# Editing a Minibinder Against a Bacterial Regulator Protein

The target, a bacterial Regulator of RNA terminal phosphate cyclase domain-containing protein: MKPIITFGFLGSTLDRAQGAERWSKWRPTVAMCQQEDLLISRLELLVEPKFAGLAKSVVADIAKVSPETQVVVHEFALKDPWDFQEVYERLYDFVRGYDFQAEKEDYLIHLTTGTHVAQICWFLLNEANFIPARLLQTSTSRSMTGFPHALRRSRSARWIS

The starting design, an 87-residue minibinder: HPSRRRRIRIYREIIRRIRKFFPGLPELADILVQNVADKNFISYFRSLYESVKRIARGNPRLIRIADDIKRLLDSLRSRGLFDYPID

Computed backbone of the complex, before any changes:
Amino acid sequence: MKPIITFGFLGSTLDRAQGAERWSKWRPTVAMCQQEDLLISRLELLVEPKFAGLAKSVVADIAKVSPETQVVVHEFALKDPWDFQEVYERLYDFVRGYDFQAEKEDYLIHLTTGTHVAQICWFLLNEANFIPARLLQTSTSRSMTGFPHALRRSRSARWIS
Amino acid sequence: HPSRRRRIRIYREIIRRIRKFFPGLPELADILVQNVADKNFISYFRSLYESVKRIARGNPRLIRIADDIKRLLDSLRSRGLFDYPID
């Protein structure tokens, strides 16, 4: 079975939490690594520099819940995260410089933590066949054991708004 | 209340048309639907159309997506959904 490699932006709002209560909050990037039926071997995490501190906390938490997941942090500087052209060009450059090994690895793109601009840019790159990946949306669900959320591998997941 | 009921029907019609125009691209439709509640969503969709058209660079799948966005905008205008005040 091929290891699963997932790309995604750090959710500056959705993944944000401090203190012990963070374990009670749905943080999509961390929760994605807590799924029993989905082992992410490597997470390529795109991080704007001003959220480097949050990234460090999220990486440490992933190491606690999924030591099998290698997290690679990529600095992703944007002047305006709502500018389609800037986000597309920066993401295109990242993808074109990435060494895809599709015969050895399976790729997912986690859309949920991105801005709507980032989500569309990922979608356009994938639709244009620049990324050999499947799209992943996640959402919360209540488990039978009272856990606050569960990850769904689905193309039709929802934002909480 | 009749004005609330009418506003809800208009939002549902806009969402239905978004999904109608992207039947093979449900992920794109879902992203677009998330933005319908923004009172500036028409400006957002126009900006998206222009951006996709610019980045397509002859890619036939991206050109088709741009054309579909334009057809959606034309459909919304022809039904008068552009001029509805969305508060």
């Amino acid at each position: 079975m091929k290891p699963i490699i997932t790309f995604g932006f750090l959710g500056s709002t959705l993944d944000r939490a401090q203190g012990a209560e963070r374990w009670s909050k749905w943080r999509p990037t961390v929760a994605m690594c807590q799924q029993e039926d989905l082992l992410i071997s490597r997470l390529e995490l795109l991080v704007e520099p001003k959220f480097a501190g949050l990234a460090k906390s999220v990486v440490a938490d992933i190491a606690k819940v999924s030591p099998e997941t290698q997290v690679v942090v990529h600095e992703f500087a944007l002047k305006d995260p709502w500018d389609f052209q800037e986000v597309y060009e920066r993401l295109y450059d990242f993808v074109r410089g990435y060494d895809f090994q599709a015969e050895k690895e399976d790729y997912l793109i986690h859309l949920t933590t991105g801005t709507h601009v980032a989500q569309i840019c990922w979608f356009l790159l994938n639709e244009a066949n620049f990324i050999p990946a499947r799209l992943l949306q996640t959402s919360t669900s209540r488990s039978m054991t009272g856990f606050p959320h569960a990850l769904r591998r689905s193309r039709s997941a929802r934002w909480i708004s | 209340h009749p004005s609330r009921r009418r506003r809800i029907r208009i939002y549902r019609e806009i969402i239905r048309r978004i999904r109608k125009f992207f039947p093979g691209l449900p992920e794109l439709a879902d992203i677009l639907v998330q933005n319908v509640a923004d009172k500036n969503f028409i400006s957002y969709f126009r900006s998206l159309y222009e951006s996709v058209k610019r980045i397509a660079r002859g890619n036939p799948r991206l050109i088709r997506i741009a054309d579909d966005i334009k057809r959606l905008l034309d459909s919304l205008r022809s039904r008068g959904l552009f001029d509805y005040p969305i508060d």

The site is mostly helical, with the target's nonpolar Phe84, Tyr88, Ile120, Phe123 and Leu124 lying alongside its polar Gln85, His116, Gln119 and Glu127. The binder meets it mainly through helices 2, 3 and 4.

All structures and outcomes here are computed predictions, not experimental results. Each variant is made from and compared with the current lead, the best binder so far.

## 1. Tyr44Phe and Leu48Phe

In binder helix 3, Tyr44 touches target His116, and Leu48 lies against target Phe84 and Ile120. With phenylalanine at both positions, predicted binding comes out weaker than for the starting design. The variant cannot be placed reliably, but the lost hydroxyl or crowding at position 48 may be responsible.

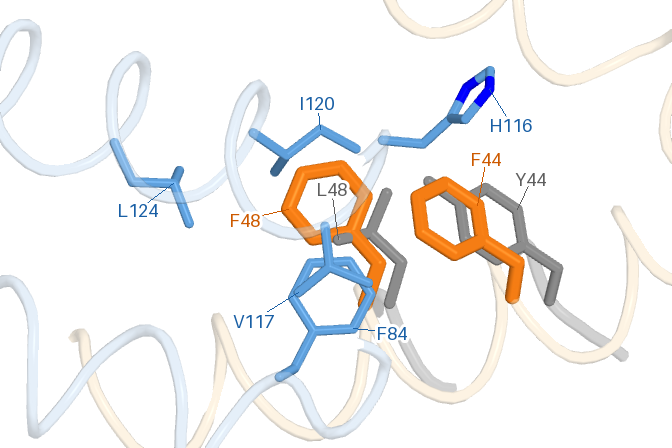
Tyr44Phe and Leu48Phe near target Phe84, His116 and Ile120, with old side chains gray, new ones orange and target residues blue. These views use one predicted model apiece and draw its polar contacts as dashes; the text counts only contacts that most of the models share.

## 2. Tyr44Val and Arg61Met

Binder Tyr44 meets target His116, while Arg61, in binder helix 4, forms a salt bridge and a backbone hydrogen bond with target Glu127. Carrying both edits, the binder is predicted to bind worse than the current lead. Its position is uncertain, though methionine cannot make arginine's polar bonds and valine lacks tyrosine's reach.

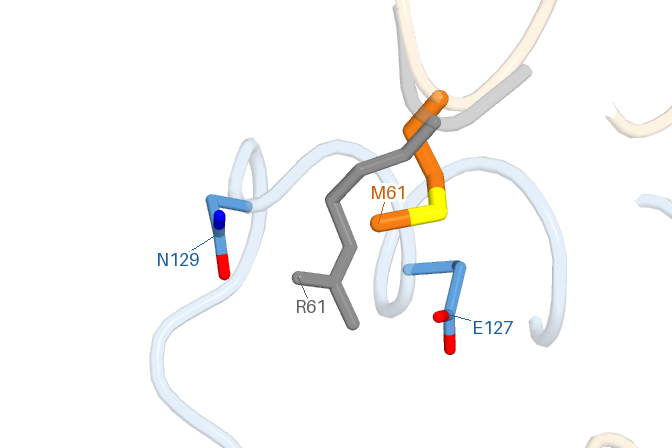
Arg61Met near target Glu127 and Asn129.

## 3. Leu28Phe and Leu48Arg

Leu28, in binder helix 2, rests against target Phe123, and binder Leu48 against target Phe84 and Ile120. For this variant, modelled association is disfavored relative to the current lead. No dependable complex emerges. A charge among nonpolar neighbors is a plausible cost, as is the extra bulk at position 28.

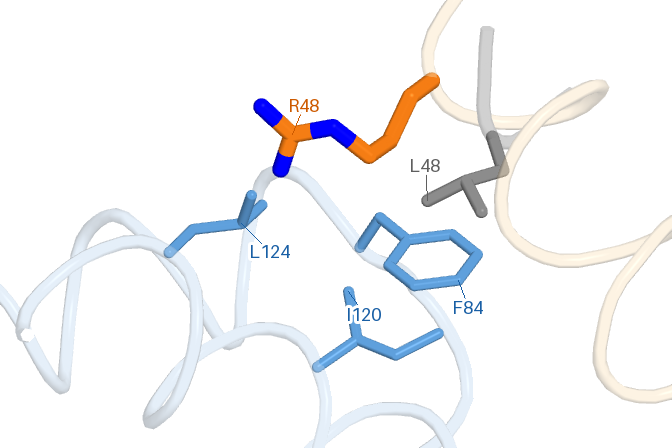
Leu48Arg, overlaid on the earlier design's pose, near target Phe84, Ile120 and Leu124.

## 4. Gln34Arg and Ser51Phe

Gln34, in binder helix 2, only grazes target Gln119, and Ser51, in helix 3, touches target Phe84. Together, the edits are expected to improve binding greatly, and this variant becomes the current lead.

Binder Arg34 lies against target His116 and hydrogen-bonds to Gln119. Binder Phe51 spans target Phe84, Gln85, Tyr88 and Leu124, probably covering nonpolar surface that serine leaves open. Elsewhere, binder Tyr44 gains a hydrogen bond to the backbone of target His116, while binder Leu62 and Ile65 leave target Leu124. Neither edit can be credited alone.

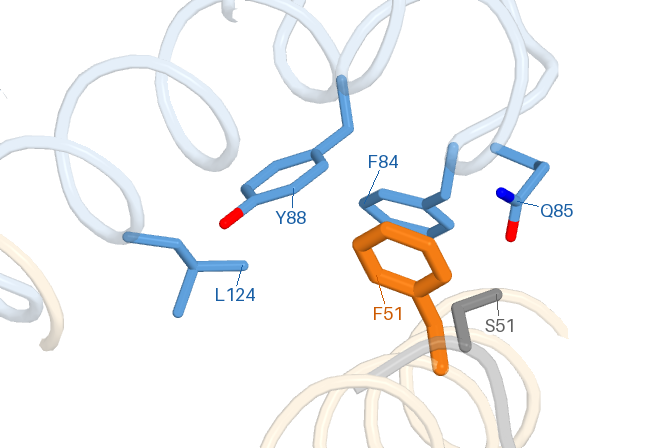
Ser51Phe among target Phe84, Gln85, Tyr88 and Leu124.

## 5. Glu27Tyr and Leu62Glu

Glu27, in binder helix 2, touches target Leu111, Phe123, Leu135 and Gln137 and hydrogen-bonds to Ser156. Leu62, in binder helix 4, touches target Glu127. With these edits, computed binding comes out far weaker than for the current lead.

Binder Tyr27 gains target Ser154 but loses Gln137 and Ser156, and binder Glu62 merely brushes target Tyr88, Leu124 and Ala128. An acid may be unwelcome near this nonpolar patch and the target's acidic Glu127.

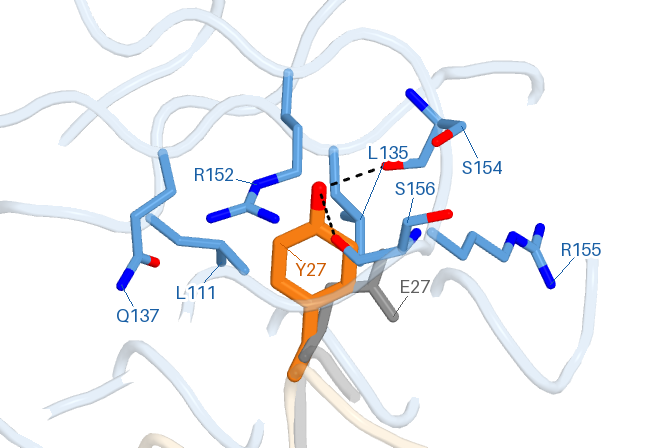
Glu27Tyr near target Leu111, Leu135, Gln137, Ser154 and Ser156.

## 6. Asp38Arg and Tyr44Met

Asp38, in a binder loop, has no lasting target contact. Binder Tyr44 touches target Phe84 and His116, bonding to the latter's backbone. Carrying both edits, the binder is predicted to bind better than the current lead, which it replaces.

Binder Arg38 and Met44 both meet target His116, although hydrogen bonds to it from binder Tyr44 and Asn35 disappear. Long, flexible side chains around the histidine may outweigh that loss.

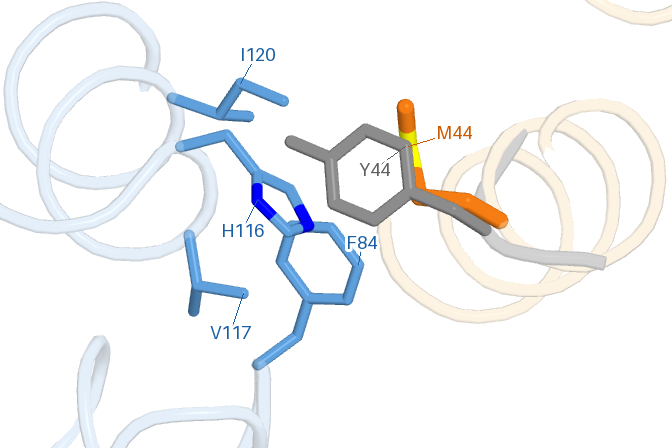
Tyr44Met near target Phe84, His116, Val117 and Ile120.

## 7. Glu27Ala and Met44Gln

Binder Glu27 lies across target Leu111, Phe123 and Leu135, and binder Met44 touches target His116. The pair of edits is expected to weaken binding sharply. Binder Ala27 keeps only target Phe123, while binder Gln44 hydrogen-bonds to target His116. That bond apparently fails to repay the lost packing, some of it in binder helix 4.

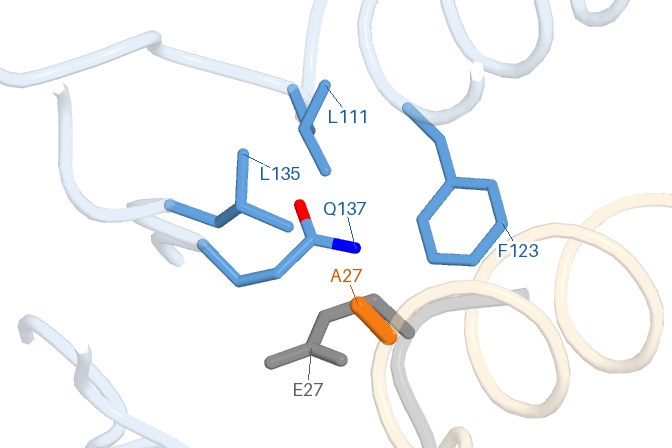
Glu27Ala near target Leu111, Phe123, Leu135 and Gln137.

## 8. Arg61Asn and Leu62Glu

Binder Arg61 pairs with target Glu127, and binder Leu62 now touches target Ala128. For this variant, predicted association is strongly disfavored relative to the current lead. Its contacts are unresolved, but removing a positive charge and adding a negative one beside target Glu127 could turn attraction into repulsion.

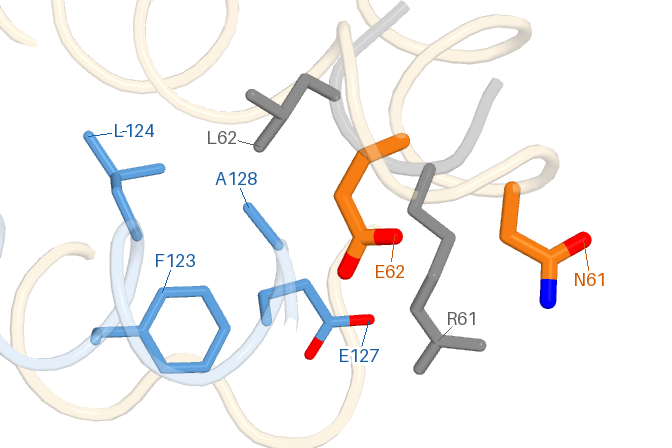
Arg61Asn and Leu62Glu, overlaid on the earlier design's pose, near target Leu124, Glu127 and Ala128.

## 9. Ile31Thr and Leu62Phe

Ile31, in binder helix 2, nestles among target Leu111, His116, Gln119 and Ile120, while binder Leu62 meets target Ala128. With these edits, modelled binding comes out much weaker than for the current lead. No bound arrangement is trustworthy. The smaller, polar threonine may fill isoleucine's place poorly, or phenylalanine may crowd position 62.

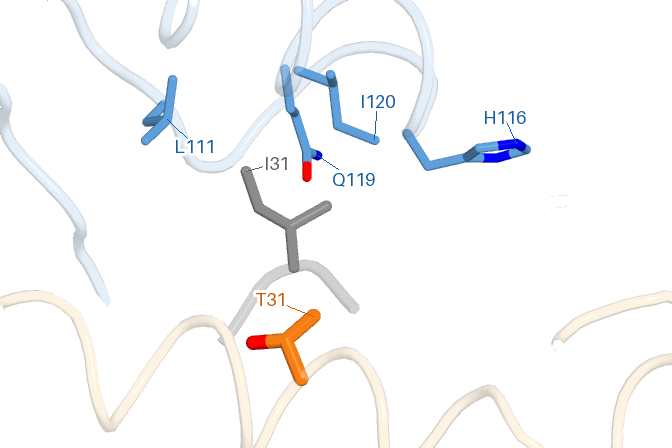
Ile31Thr, overlaid on the earlier design's pose, among target Leu111, His116, Gln119 and Ile120.

## 10. Arg34His and Ile55Phe

Binder Arg34 hydrogen-bonds to target Gln119, and Ile55, in binder helix 3, leans on target Tyr88. Carrying both edits, the binder is predicted to bind far worse than the current lead. Its placement is doubtful, so any reason is tentative: histidine may be too short for the bond, or phenylalanine too large beside the tyrosine.

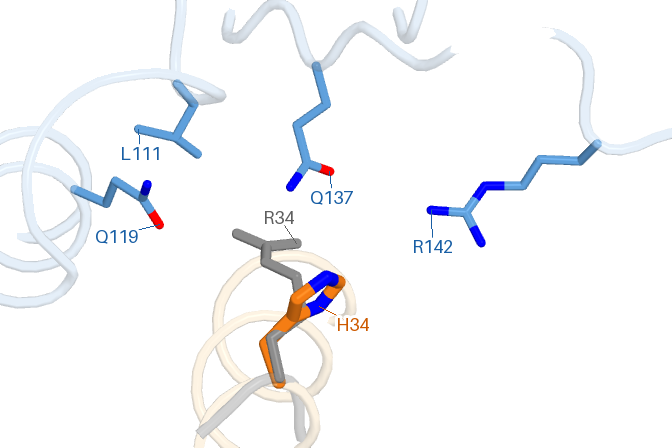
Arg34His, overlaid on the earlier design's pose, near target Leu111, Gln119 and Gln137.

## 11. Leu25Phe and Glu27Gln

Leu25, in a binder loop, touches target Phe123, and binder Glu27 touches target Leu111, Phe123 and Leu135. For this variant, computed association is on par with the current lead, which stays. Binder Phe25 adds target Glu127, while binder Gln27 gives up target Leu111. Shape may matter more than charge at position 27, unless the edits offset each other.

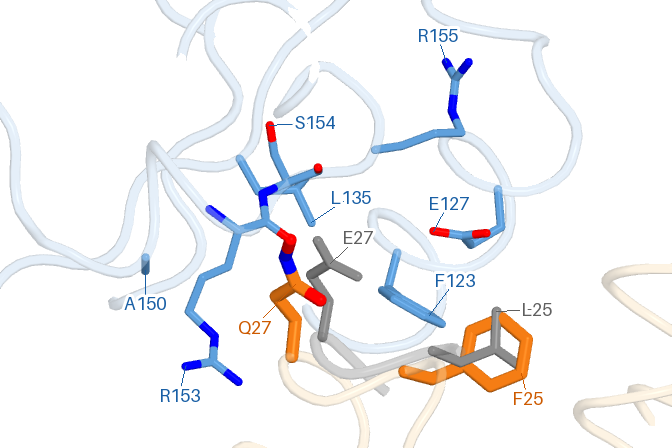
Glu27Gln and Leu25Phe near target Phe123, Glu127 and Leu135.

## 12. Arg34Lys and Arg38Met

Binder Arg34 bonds to target Gln119, and binder Arg38 rests on target His116. These edits are expected to leave binding about as is, and neither is kept. Binder Lys34 only skims target Gln119, while binder Met38 retains target His116. Neither that hydrogen bond nor the charge at position 38 seems essential.

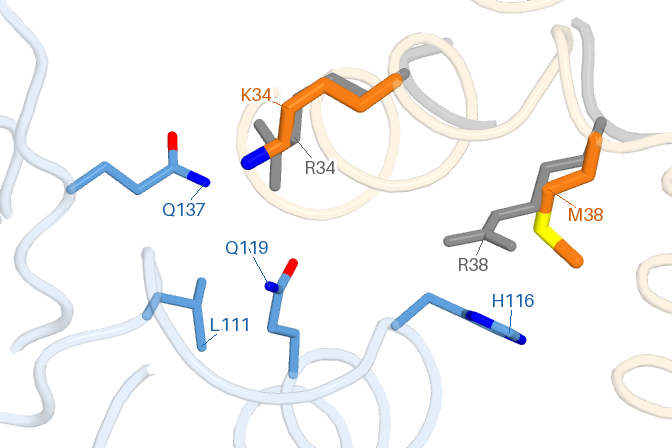
Arg34Lys and Arg38Met near target His116 and Gln119.

## 13. Asn35Ala and Ser47Arg

Asn35, in binder helix 2, touches target His116, and Ser47, in helix 3, scarcely reaches target Phe84. With these edits, predicted binding comes out stronger than for the current lead, and both are carried forward.

Binder Ala35 still meets target His116. Binder Arg47 lies along target Phe84 and hydrogen-bonds to the backbone of Trp82. These additions may outweigh contacts lost by binder Met44 and Leu62, though the alanine could also contribute.

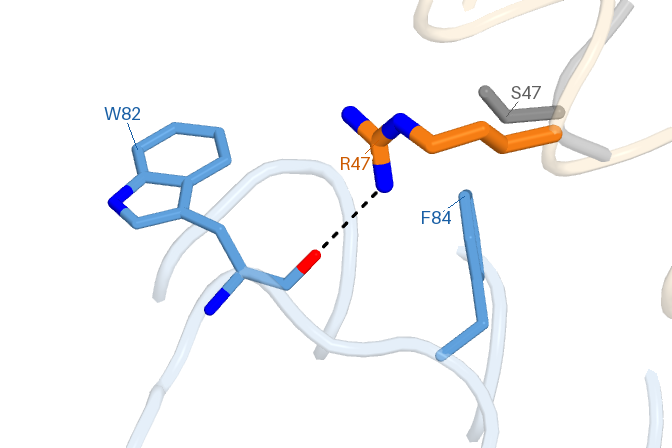
Ser47Arg beside target Trp82 and Phe84.

## 14. Ile15Thr and Leu25Phe

Ile15, in binder helix 1, makes no consistent target contact, and binder Leu25 touches target Phe123. Carrying both edits, the binder is predicted to bind like the current lead, which stays. Binder Phe25 again reaches target Glu127, but binder Arg61 loses hydrogen bonds to target Asn129 and the Glu127 backbone, perhaps an even trade.

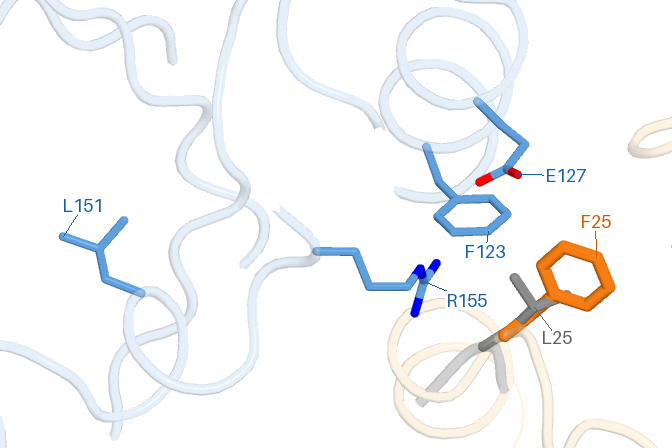
Leu25Phe near target Phe123 and Glu127.

## 15. Leu48Pro and Arg61Met

Binder Leu48 sits against target Phe84 and Ile120, and binder Arg61 bonds to target Asn129 and the Glu127 backbone. For this variant, modelled association is heavily disfavored relative to the current lead. No reliable complex is found. Proline probably distorts helix 3, and methionine cannot replace arginine's hydrogen bonds.

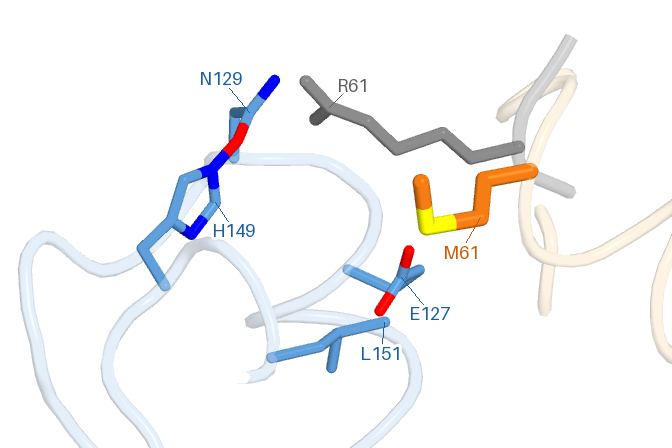
Arg61Met, overlaid on the earlier design's pose, near target Glu127 and Asn129.

## The final design and the target's preferences

The best design overall is variant 13: HPSRRRRIRIYREIIRRIRKFFPGLPELADILVRAVARKNFISMFRRLYEFVKRIARGNPRLIRIADDIKRLLDSLRSRGLFDYPID

It carries Gln34Arg, Asn35Ala, Asp38Arg, Tyr44Met, Ser47Arg and Ser51Phe. Its predicted binding is far better than the starting design's, and its interface is modelled with confidence.

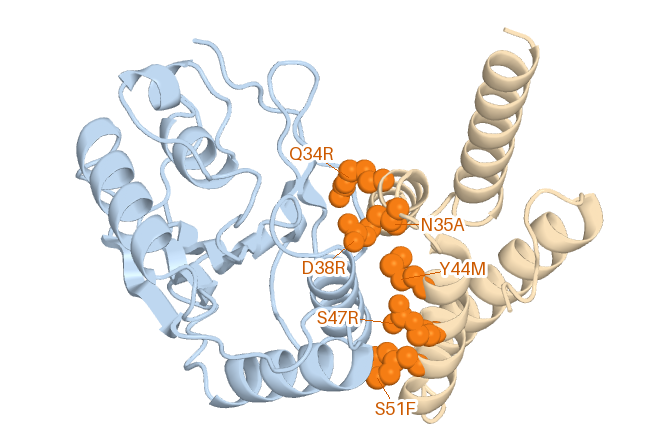
The final complex, with the target pale blue, the binder pale orange and side chains that differ from the start as orange spheres.

Because the edits come in pairs, preferences at single positions are inferences. The predictions favor a nonpolar center: binder Ile31, Leu48, Phe51 and Ile55 covering target Phe84, Tyr88, Ile120 and Leu124, with binder Leu25 and Leu28 on target Phe123.

Around that center, they favor side chains long enough to pack and hydrogen-bond at once, namely binder Arg47 toward target Trp82 and Phe84, and binder Arg61 toward target Glu127 and Asn129. Near target His116 and Gln119, the binder accepts arginine or lysine at 34, alanine at 35, arginine or methionine at 38, and methionine at 44. Binder position 27 takes glutamate or glutamine.

The predictions disfavor every variant that replaces binder Leu48, Arg61 or Leu62. They also argue against alanine or tyrosine at 27, threonine at 31, histidine at 34, phenylalanine at 28 or 55, and phenylalanine, valine or glutamine at 44.